# Nanobody variants against a DNA-binding HTH domain-containing protein

The target is a DNA-binding HTH domain-containing protein from Acidobacteriota, possibly a single domain of it.

Target sequence: MRKRMESLIGEMLDGRILLEEAMGEFEKIYIQTALERNSNHLCNTATSLGIHRNTLSKRVADYNGKPKPKANGKVSRAKKVVRKKPVVKARKR

Starting nanobody, numbered sequentially along the chain: QVQLQESGGGLVQAGGSLRLSCAASGNISSIYRMGWYRQAPGKEREFVAAITSGGRTNYADSVKGRFTISRDNAKNTVYLQMNSLKPEDTAVYYCASGAFPYWGQGTQVTVSS

The predicted pose of the binder on its target:
């Protein structure tokens, strides 16, 4: 696992990917995968990730919507119902 | 779940120009970075150019000054204008989306001497 991670990071650095970009997308993939494994159950997923349910809910809302209007961090966003990808799978890829 | 479709590849003489396009569809709300990579036969895939949703660009040294990446956010499409093409630019060009990329299927660019 470590060796594959180091190889991946090398490719990302060669691609001029910023640390902030890598960290943000990694977190999203990690959380979404954990949600899928827990059938999108927020409480179970938050427990398995070792984070508060409110923290998880906020992250999920951010992933499911466009960024809030240009306002700074305190934007109010309606909490979305838990969703999976609308398409079961992308066979082309 | 992002689908990427490249187009615009072909055969061109050295010194010529081509313009590649990559249209993104699917869950495009997560597409903050798009780019181009290329792979020649028997070689490793290499970075060519990238552009963020804010318009910041990066280029590999080997293409800087010859290639220009641009983006049409309304169409979720990225373009690679390739000028002053060299035989060394011959490769399959792949569109990539994100920091952990989704990949297109690639488009062949062949530069004859």
């Amino acid at each position: 696992m470590r060796k594959r991670m180091e190889s991946l990071i090398g490719e990302m650095l060669d691609g001029r990917i910023l640390l902030e970009e890598a960290m943000g997308e990694f977190e999203k993939i990690y959380i979404q995968t954990a949600l899928e494994r827990n059938s999108n159950h927020l409480c179970n997923t938050a427990t398995s990730l070792g984070i508060h349910r409110n923290t998880l809910s906020k992250r999920v809302a951010d992933y499911n919507g466009k960024p809030k209007p240009k306002a700074n961090g305190k934007v109010s966003r309606a909490k979305k119902v838990v969703r999976k990808k609308p398409v079961v799978k992308a066979r082309k890829r | 779940q992002v689908q990427l479709q490249e187009s615009g590849g072909g055969l061109v003489q050295a010194g010529g120009s081509l313009r590649l396009s990559c249209a993104a569809s699917g869950n495009i709300s997560s597409i903050y970075r798009m780019g181009w990579y290329r792979q020649a036969p028997g070689k490793e895939r290499e970075f060519v150019a990238a552009i963020t949703s804010g318009g910041r660009t990066n280029y590999a040294d080997s293409v800087k000054g010859r290639f220009t990446i641009s983006r049409d956010n309304a169409k979720n499409t990225v373009y690679l204008q390739m000028n002053s093409l060299k035989p060394e630019d011959t490769a399959v060009y792949y569109c990539a989306s994100g920091a952990f990329p989704y990949w297109g299927q690639g488009t062949q660019v062949t530069v004859s001497s």

All structures and effects on binding here were computed, and none was measured.

## Arginine 56 to tyrosine, proline 101 to isoleucine

This pair gave a large predicted loss, and the nanobody could not be placed reliably. Arg56 in CDR2 had formed a salt bridge with target Glu21, while Pro101 in CDR3 had no stable contact. Losing the charge or the proline's rigidity could have mattered, and the starting design remained the parent.

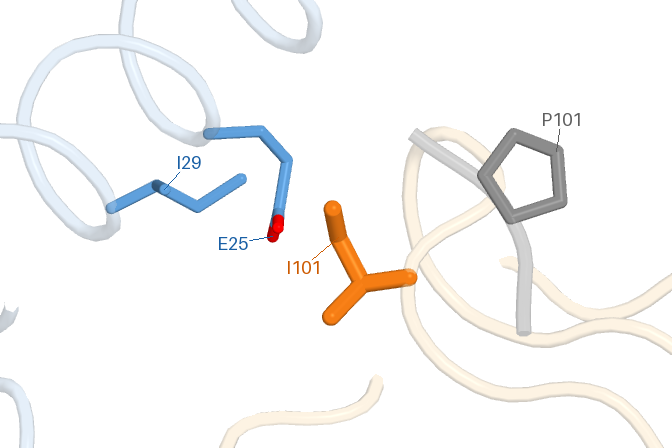
Proline 101 to isoleucine near target Glu25 and Ile29, with the old side chain gray, the new one orange and target residues blue. The close-ups each come from a single predicted structure, whose polar contacts are dashed; the discussion ignores those that don't recur across predictions.

## Serine 29 to asparagine, arginine 56 to leucine

Predicted binding improved, and this variant became the parent. Position 29 in CDR1 made no lasting contact before or after, and Leu56 gave up the salt bridge to target Glu21 without replacing it. That bridge was evidently dispensable, but these contacts did not explain the gain.

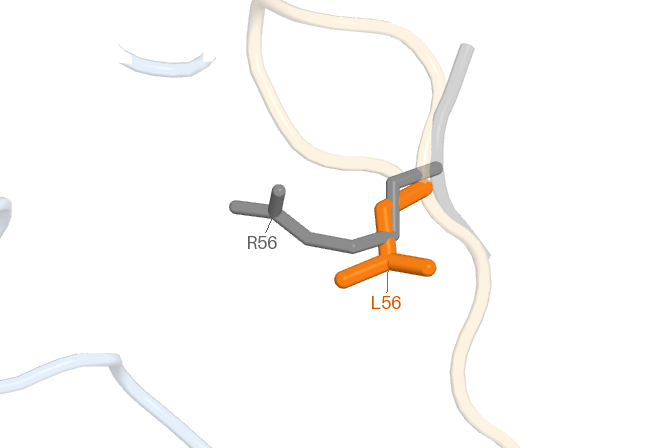
Arginine 56 to leucine, with the old binder laid onto the new pose and no target residue close enough to draw.

## Tyrosine 59 to aspartate, phenylalanine 100 to leucine

The modelled interaction got much weaker. Phe100 in CDR3 had nestled against target Leu8, Met12, Ala22, Glu25, Phe26 and Ile29, and the smaller leucine no longer reached Ala22 or Phe26. In CDR2, both Tyr59's backbone and Asn58 had hydrogen-bonded to target Arg16, and both bonds disappeared. Either site could have caused the loss.

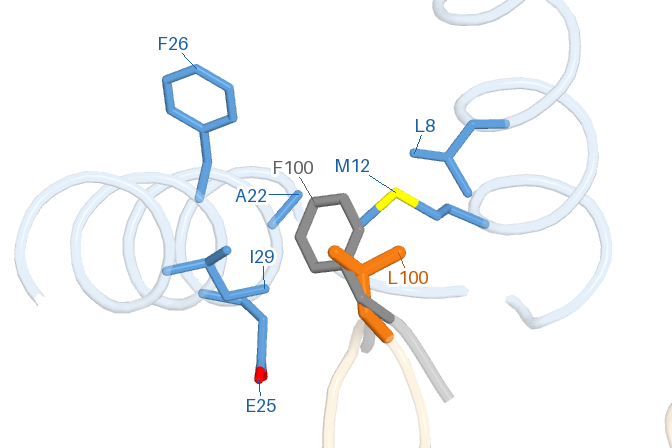
Phenylalanine 100 to leucine among target Leu8, Met12, Ala22, Glu25, Phe26 and Ile29.

## Serine 30 to aspartate, alanine 99 to arginine

Predicted binding fell sharply, leaving no dependable pose. Ser30 in CDR1 had no regular partner, but Ala99 in CDR3 had sat against target Ile17, Glu21 and Glu25, with a backbone hydrogen bond to Glu25. Arginine may have been too long for that space, despite the nearby acids.

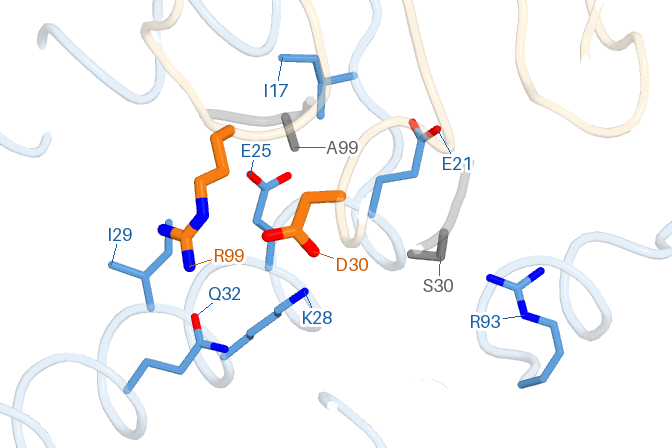
Alanine 99 to arginine and serine 30 to aspartate, laid onto the parent's pose near target Ile17, Glu21, Glu25 and Lys28.

## Serine 53 to tryptophan, alanine 99 to arginine

The result was a large predicted loss, again without a credible pose. Ser53 in CDR2 had not engaged the target. With Arg99 common to this variant and the previous one, crowding at position 99 was the simplest inference, although it was never tested alone.

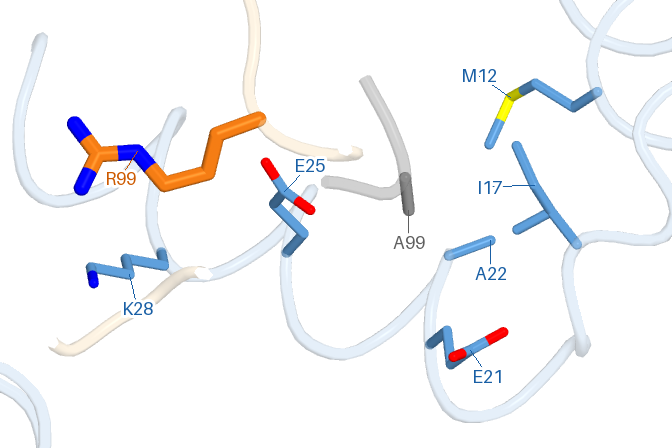
Alanine 99 to arginine, laid onto the parent's pose near target Met12, Ile17, Glu21 and Glu25.

## Isoleucine 31 to threonine, threonine 52 to arginine

The modelled interaction got stronger, so both mutations were carried forward. In CDR2, Thr52 had only grazed target Leu18 and Glu21. Arg52 lay against Leu18, hydrogen-bonded to the target's Arg16 backbone and formed a salt bridge with Glu21, taking over two polar contacts from the nanobody's Arg33. Nanobody Tyr32 gained contact with Glu21, while framework Tyr37 left target Gly15.

Arginine's reach and charge probably suited this site. Position 31 in CDR1 stayed out of contact, though its contribution could not be separated.

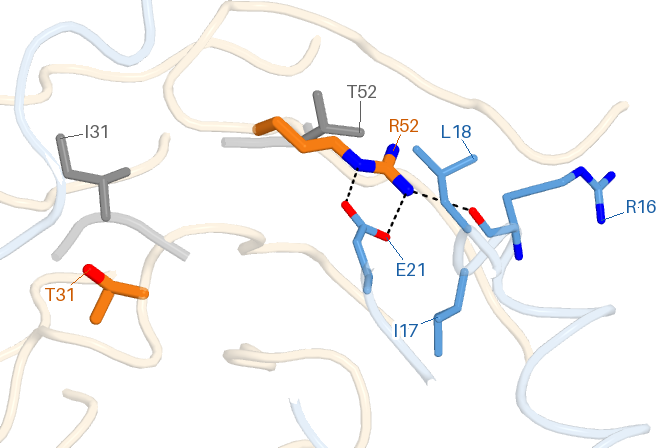
Threonine 52 to arginine and isoleucine 31 to threonine near target Arg16, Ile17, Leu18 and Glu21, with the old binder laid onto the new pose.

## Serine 53 to arginine, alanine 99 to valine

Predicted binding was reduced. Arg53 found no partner, and Val99 kept alanine's neighbours but lost the backbone hydrogen bond to target Glu25. The nanobody's Tyr32 also lost its bond to Glu25, and Phe100 left target Ala22. The branched valine may have nudged the loops out of place.

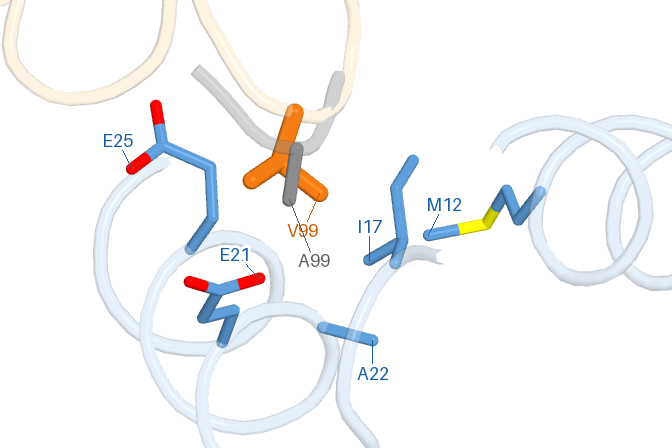
Alanine 99 to valine beside target Met12, Ile17, Glu21, Ala22 and Glu25.

## Phenylalanine 100 to lysine

This single mutation caused a large predicted loss, with no trustworthy placement. It put a flexible, charged chain where a ring had covered the largely hydrophobic patch around target Leu8, Met12, Phe26 and Ile29. Lysine presumably filled that patch poorly and was costly to bury.

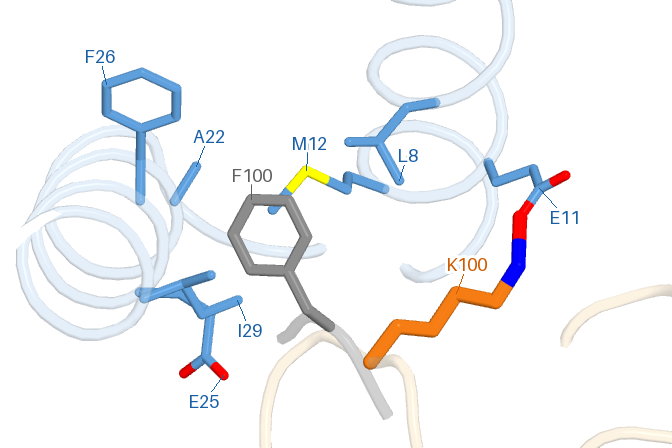
Phenylalanine 100 to lysine near target Leu8, Glu11, Met12, Glu25, Phe26 and Ile29.

## Arginine 52 to glutamate, alanine 99 to asparagine

The modelled interaction weakened greatly, and the pose became uncertain. Glutamate put a negative charge where Arg52 had paired with target Glu21, while asparagine added polar bulk at the snug Ala99 site. Repulsion and crowding were both plausible.

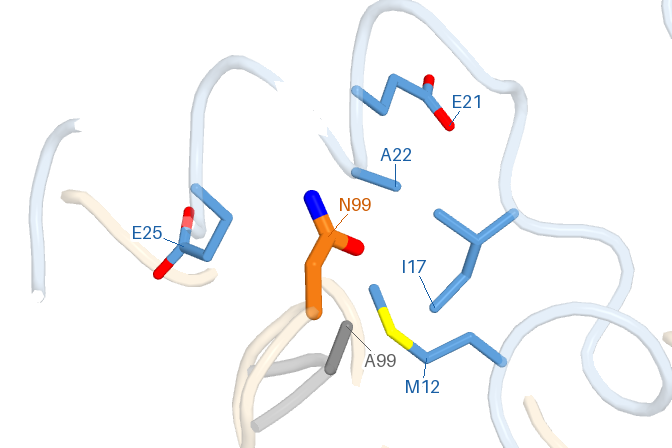
Alanine 99 to asparagine beside target Met12, Ile17, Glu21, Ala22 and Glu25.

## Arginine 33 to serine

A large predicted loss followed, and no reliable complex emerged. Arg33 in CDR1 had hydrogen-bonded to the backbone of target Gly15 and rested against Ile17. Serine was probably too short for either job, which suggested that Arg33 still mattered with Arg52 present.

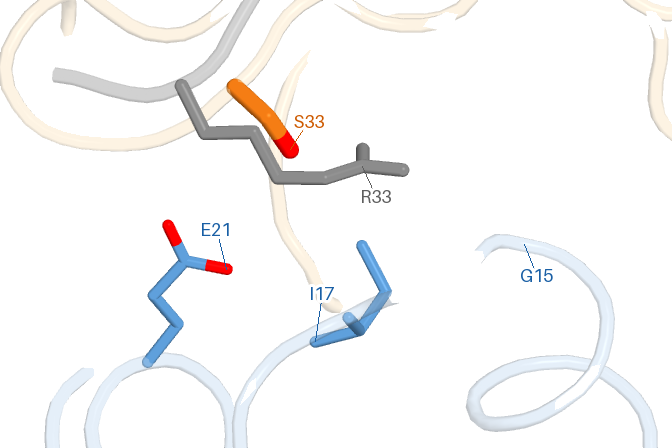
Arginine 33 to serine near target Gly15, Ile17 and Glu21.

## Asparagine 58 to aspartate

Predicted binding dropped. Asp58 in CDR2 kept asparagine's contact with target Arg16 and added a salt bridge to it, but the pose shifted. Nanobody Arg33 gained a bridge to target Glu21, while Tyr32 lost its hold on Glu21 and Glu25 and framework Phe47 left target Asp14. The new charge pairs apparently did not repay the rearrangement.

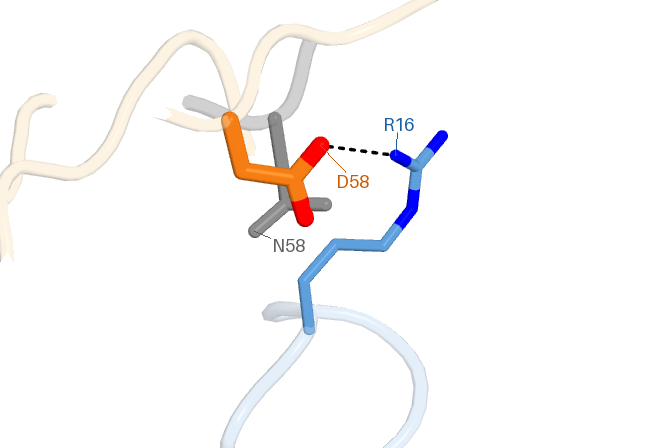
Asparagine 58 to aspartate beside target Arg16.

## Arginine 33 to glycine, arginine 52 to serine

Predicted binding was greatly reduced, with no convincing pose. These arginines had bonded to the target backbone at Gly15 and Arg16, and Arg52 had also paired with Glu21. Neither short replacement was likely to bridge those distances.

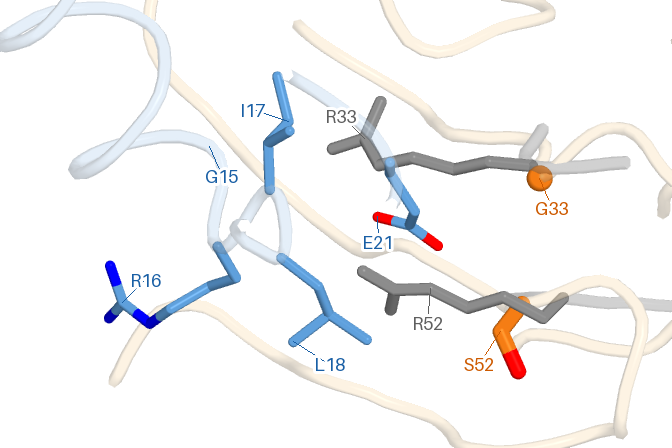
Arginine 52 to serine and arginine 33 to glycine, laid onto the parent's pose near target Gly15, Arg16, Ile17, Leu18 and Glu21.

## Phenylalanine 100 to glycine

The modelled interaction became far weaker. Gly100 kept none of the ring's contacts, and neighbouring Ala99 lost its backbone hydrogen bond to target Glu25. The ring seemed both to cover the hydrophobic patch and to steady CDR3.

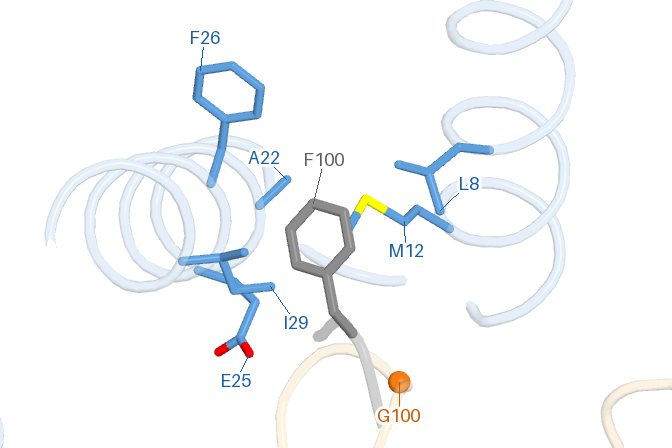
Phenylalanine 100 to glycine among target Leu8, Met12, Ala22, Glu25, Phe26 and Ile29.

## Isoleucine 28 to threonine, glycine 54 to aspartate

Predicted binding was essentially unchanged, and the parent was kept. Neither position 28 in CDR1 nor 54 in CDR2 held a contact before or after, which may explain the tolerance. Nanobody Tyr32 settled against target Glu25 without evident benefit.

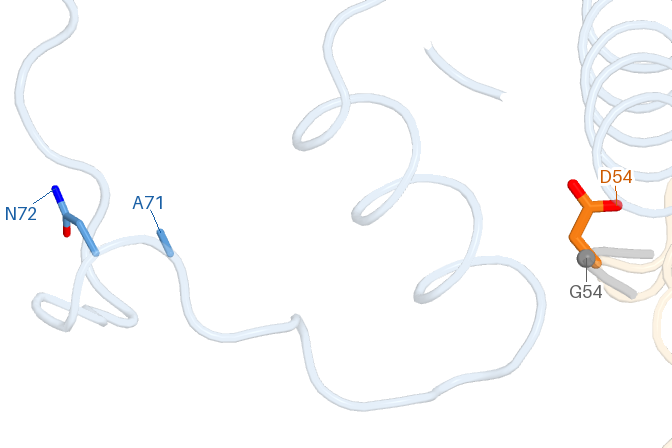
Glycine 54 to aspartate near target Ala71 and Asn72.

## Asparagine 27 to glycine, asparagine 58 to glycine

This variant gave a predicted loss. Asn27 in CDR1 had brushed target Lys28 and Tyr63, Asn58 had leaned on target Arg16, and the glycines kept neither role. Nanobody Tyr32 again lost its contacts with Glu21 and Glu25. The similar result with Asp58 pointed toward position 58, without clearing position 27.

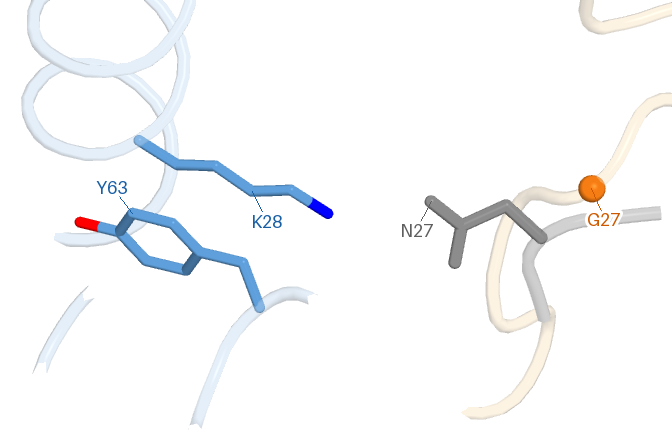
Asparagine 27 to glycine near target Lys28 and Tyr63.

## Glycine 54 to tryptophan

This mutation produced a predicted gain and entered the parent. Glycine had made no contact, whereas Trp54 lightly touched target Glu21, and nanobody Tyr32 came to rest against Glu25. That Tyr32 contact had also appeared in the neutral Asp54 variant, so the contacts explained little of the improvement.

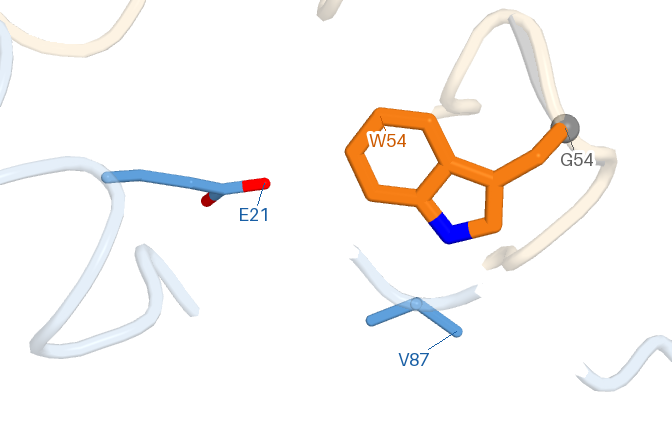
Glycine 54 to tryptophan near target Glu21 and Val87, with the old binder laid onto the new pose.

## Glycine 98 to proline, alanine 99 to serine

Predicted binding declined steeply. In CDR3, Pro98 pressed against target Glu25, which glycine had only skimmed. Ser99 hydrogen-bonded to Glu25 but lost alanine's close fit against Ile17, Glu21 and Glu25, and Phe100 lost the backbone bond it made to Glu25 in this parent. Proline may have distorted the loop, or serine may have been too polar.

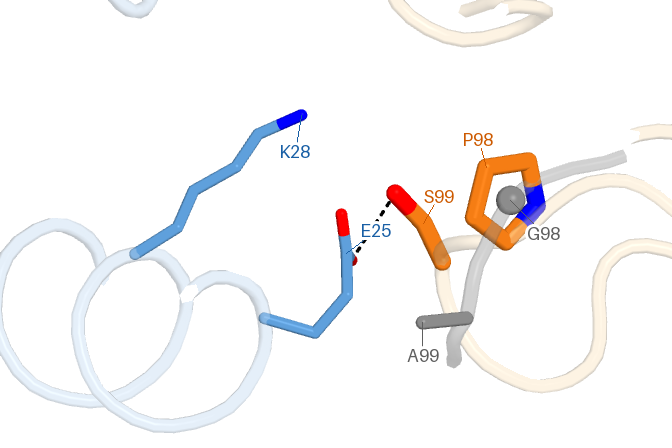
Alanine 99 to serine and glycine 98 to proline near target Glu25 and Lys28, with the old binder laid onto the new pose.

## Arginine 52 to threonine, alanine 99 to valine

Here the predicted loss was large. Thr52 touched target Glu21 but lacked arginine's salt bridge and its bond to the Arg16 backbone, both of which passed to nanobody Arg33 as the pose shifted. Val99 kept its backbone bond and added target Ala22, yet Phe100 lost Ala22 and Tyr32 lost Glu25. Those same two losses in the earlier valine variant suggested that its bulk contributed.

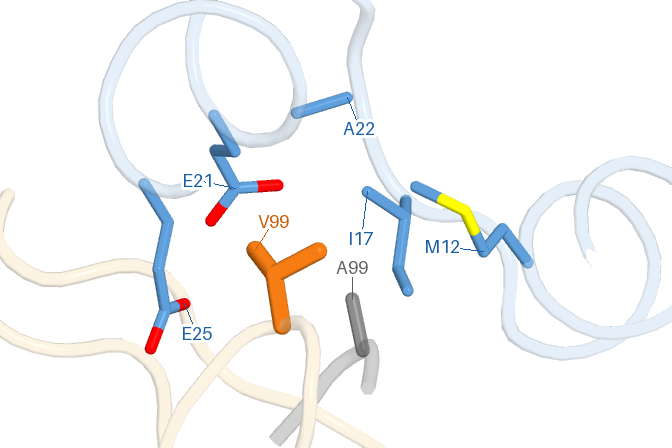
Alanine 99 to valine beside target Met12, Ile17, Glu21, Ala22 and Glu25.

## Phenylalanine 100 to glycine, with Trp54 present

The modelled interaction got weaker, though less drastically than on the earlier parent. Gly100 left the hydrophobic patch and only grazed target Glu25. The pose moved, nanobody Tyr32 and Ala99 lost their bonds to Glu25, and a new hydrogen bond from Tyr102 to target Lys28 did not make up for it.

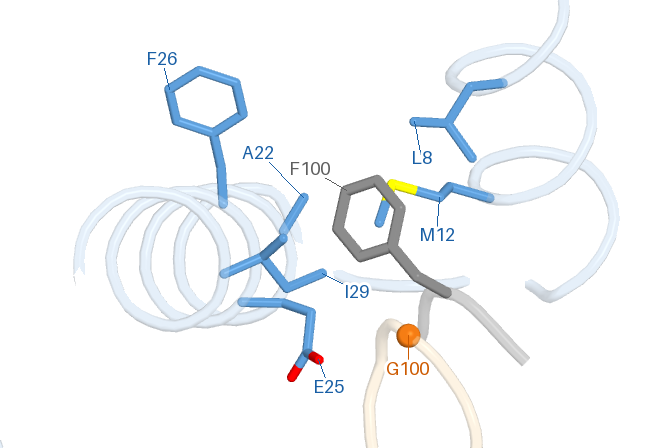
Phenylalanine 100 to glycine among target Leu8, Met12, Ala22, Glu25, Phe26 and Ile29.

## The final design and what the target wants

The best design was the Trp54 variant, which also carried Asn29, Thr31, Arg52 and Leu56. Its predicted binding was far better than the starting design's, with moderate confidence in the modelled interface.

Final sequence: QVQLQESGGGLVQAGGSLRLSCAASGNINSTYRMGWYRQAPGKEREFVAAIRSWGLTNYADSVKGRFTISRDNAKNTVYLQMNSLKPEDTAVYYCASGAFPYWGQGTQVTVSS

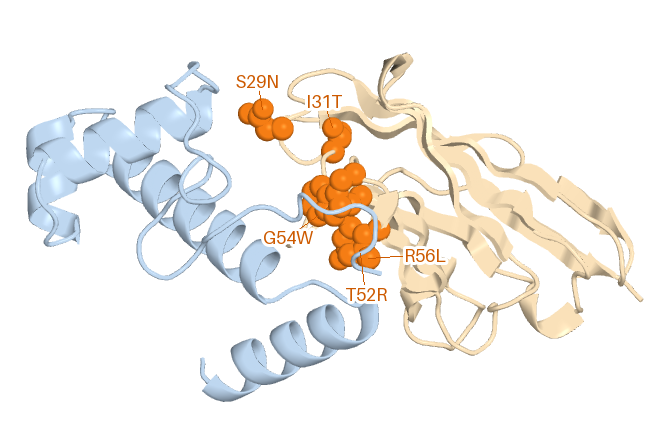
The final complex, with the target pale blue, the binder pale orange and side chains that differ from the start as orange spheres.

On the target's helical face, the predictions favored phenylalanine at nanobody position 100, covering Leu8, Met12, Ala22, Phe26 and Ile29. Beside it they favored a small alanine at 99, although that position was only ever changed alongside another. Target Glu25 took hydrogen bonds from the backbone of both residues and from nanobody Tyr32, and every variant seen to lose the Tyr32 bond had reduced predicted binding.

Along the target's stretch from Asp14 to Glu21, the predictions favored long arginines at 33 and 52, which reached the backbone, with Arg52 also pairing with Glu21. Neutral Asn58 and framework Phe47 lay against target Arg16, and tryptophan helped at peripheral position 54.

The predictions argued against shrinking or charging position 100, enlarging 99, shortening either arginine, or adding a salt bridge at the cost of the existing pose.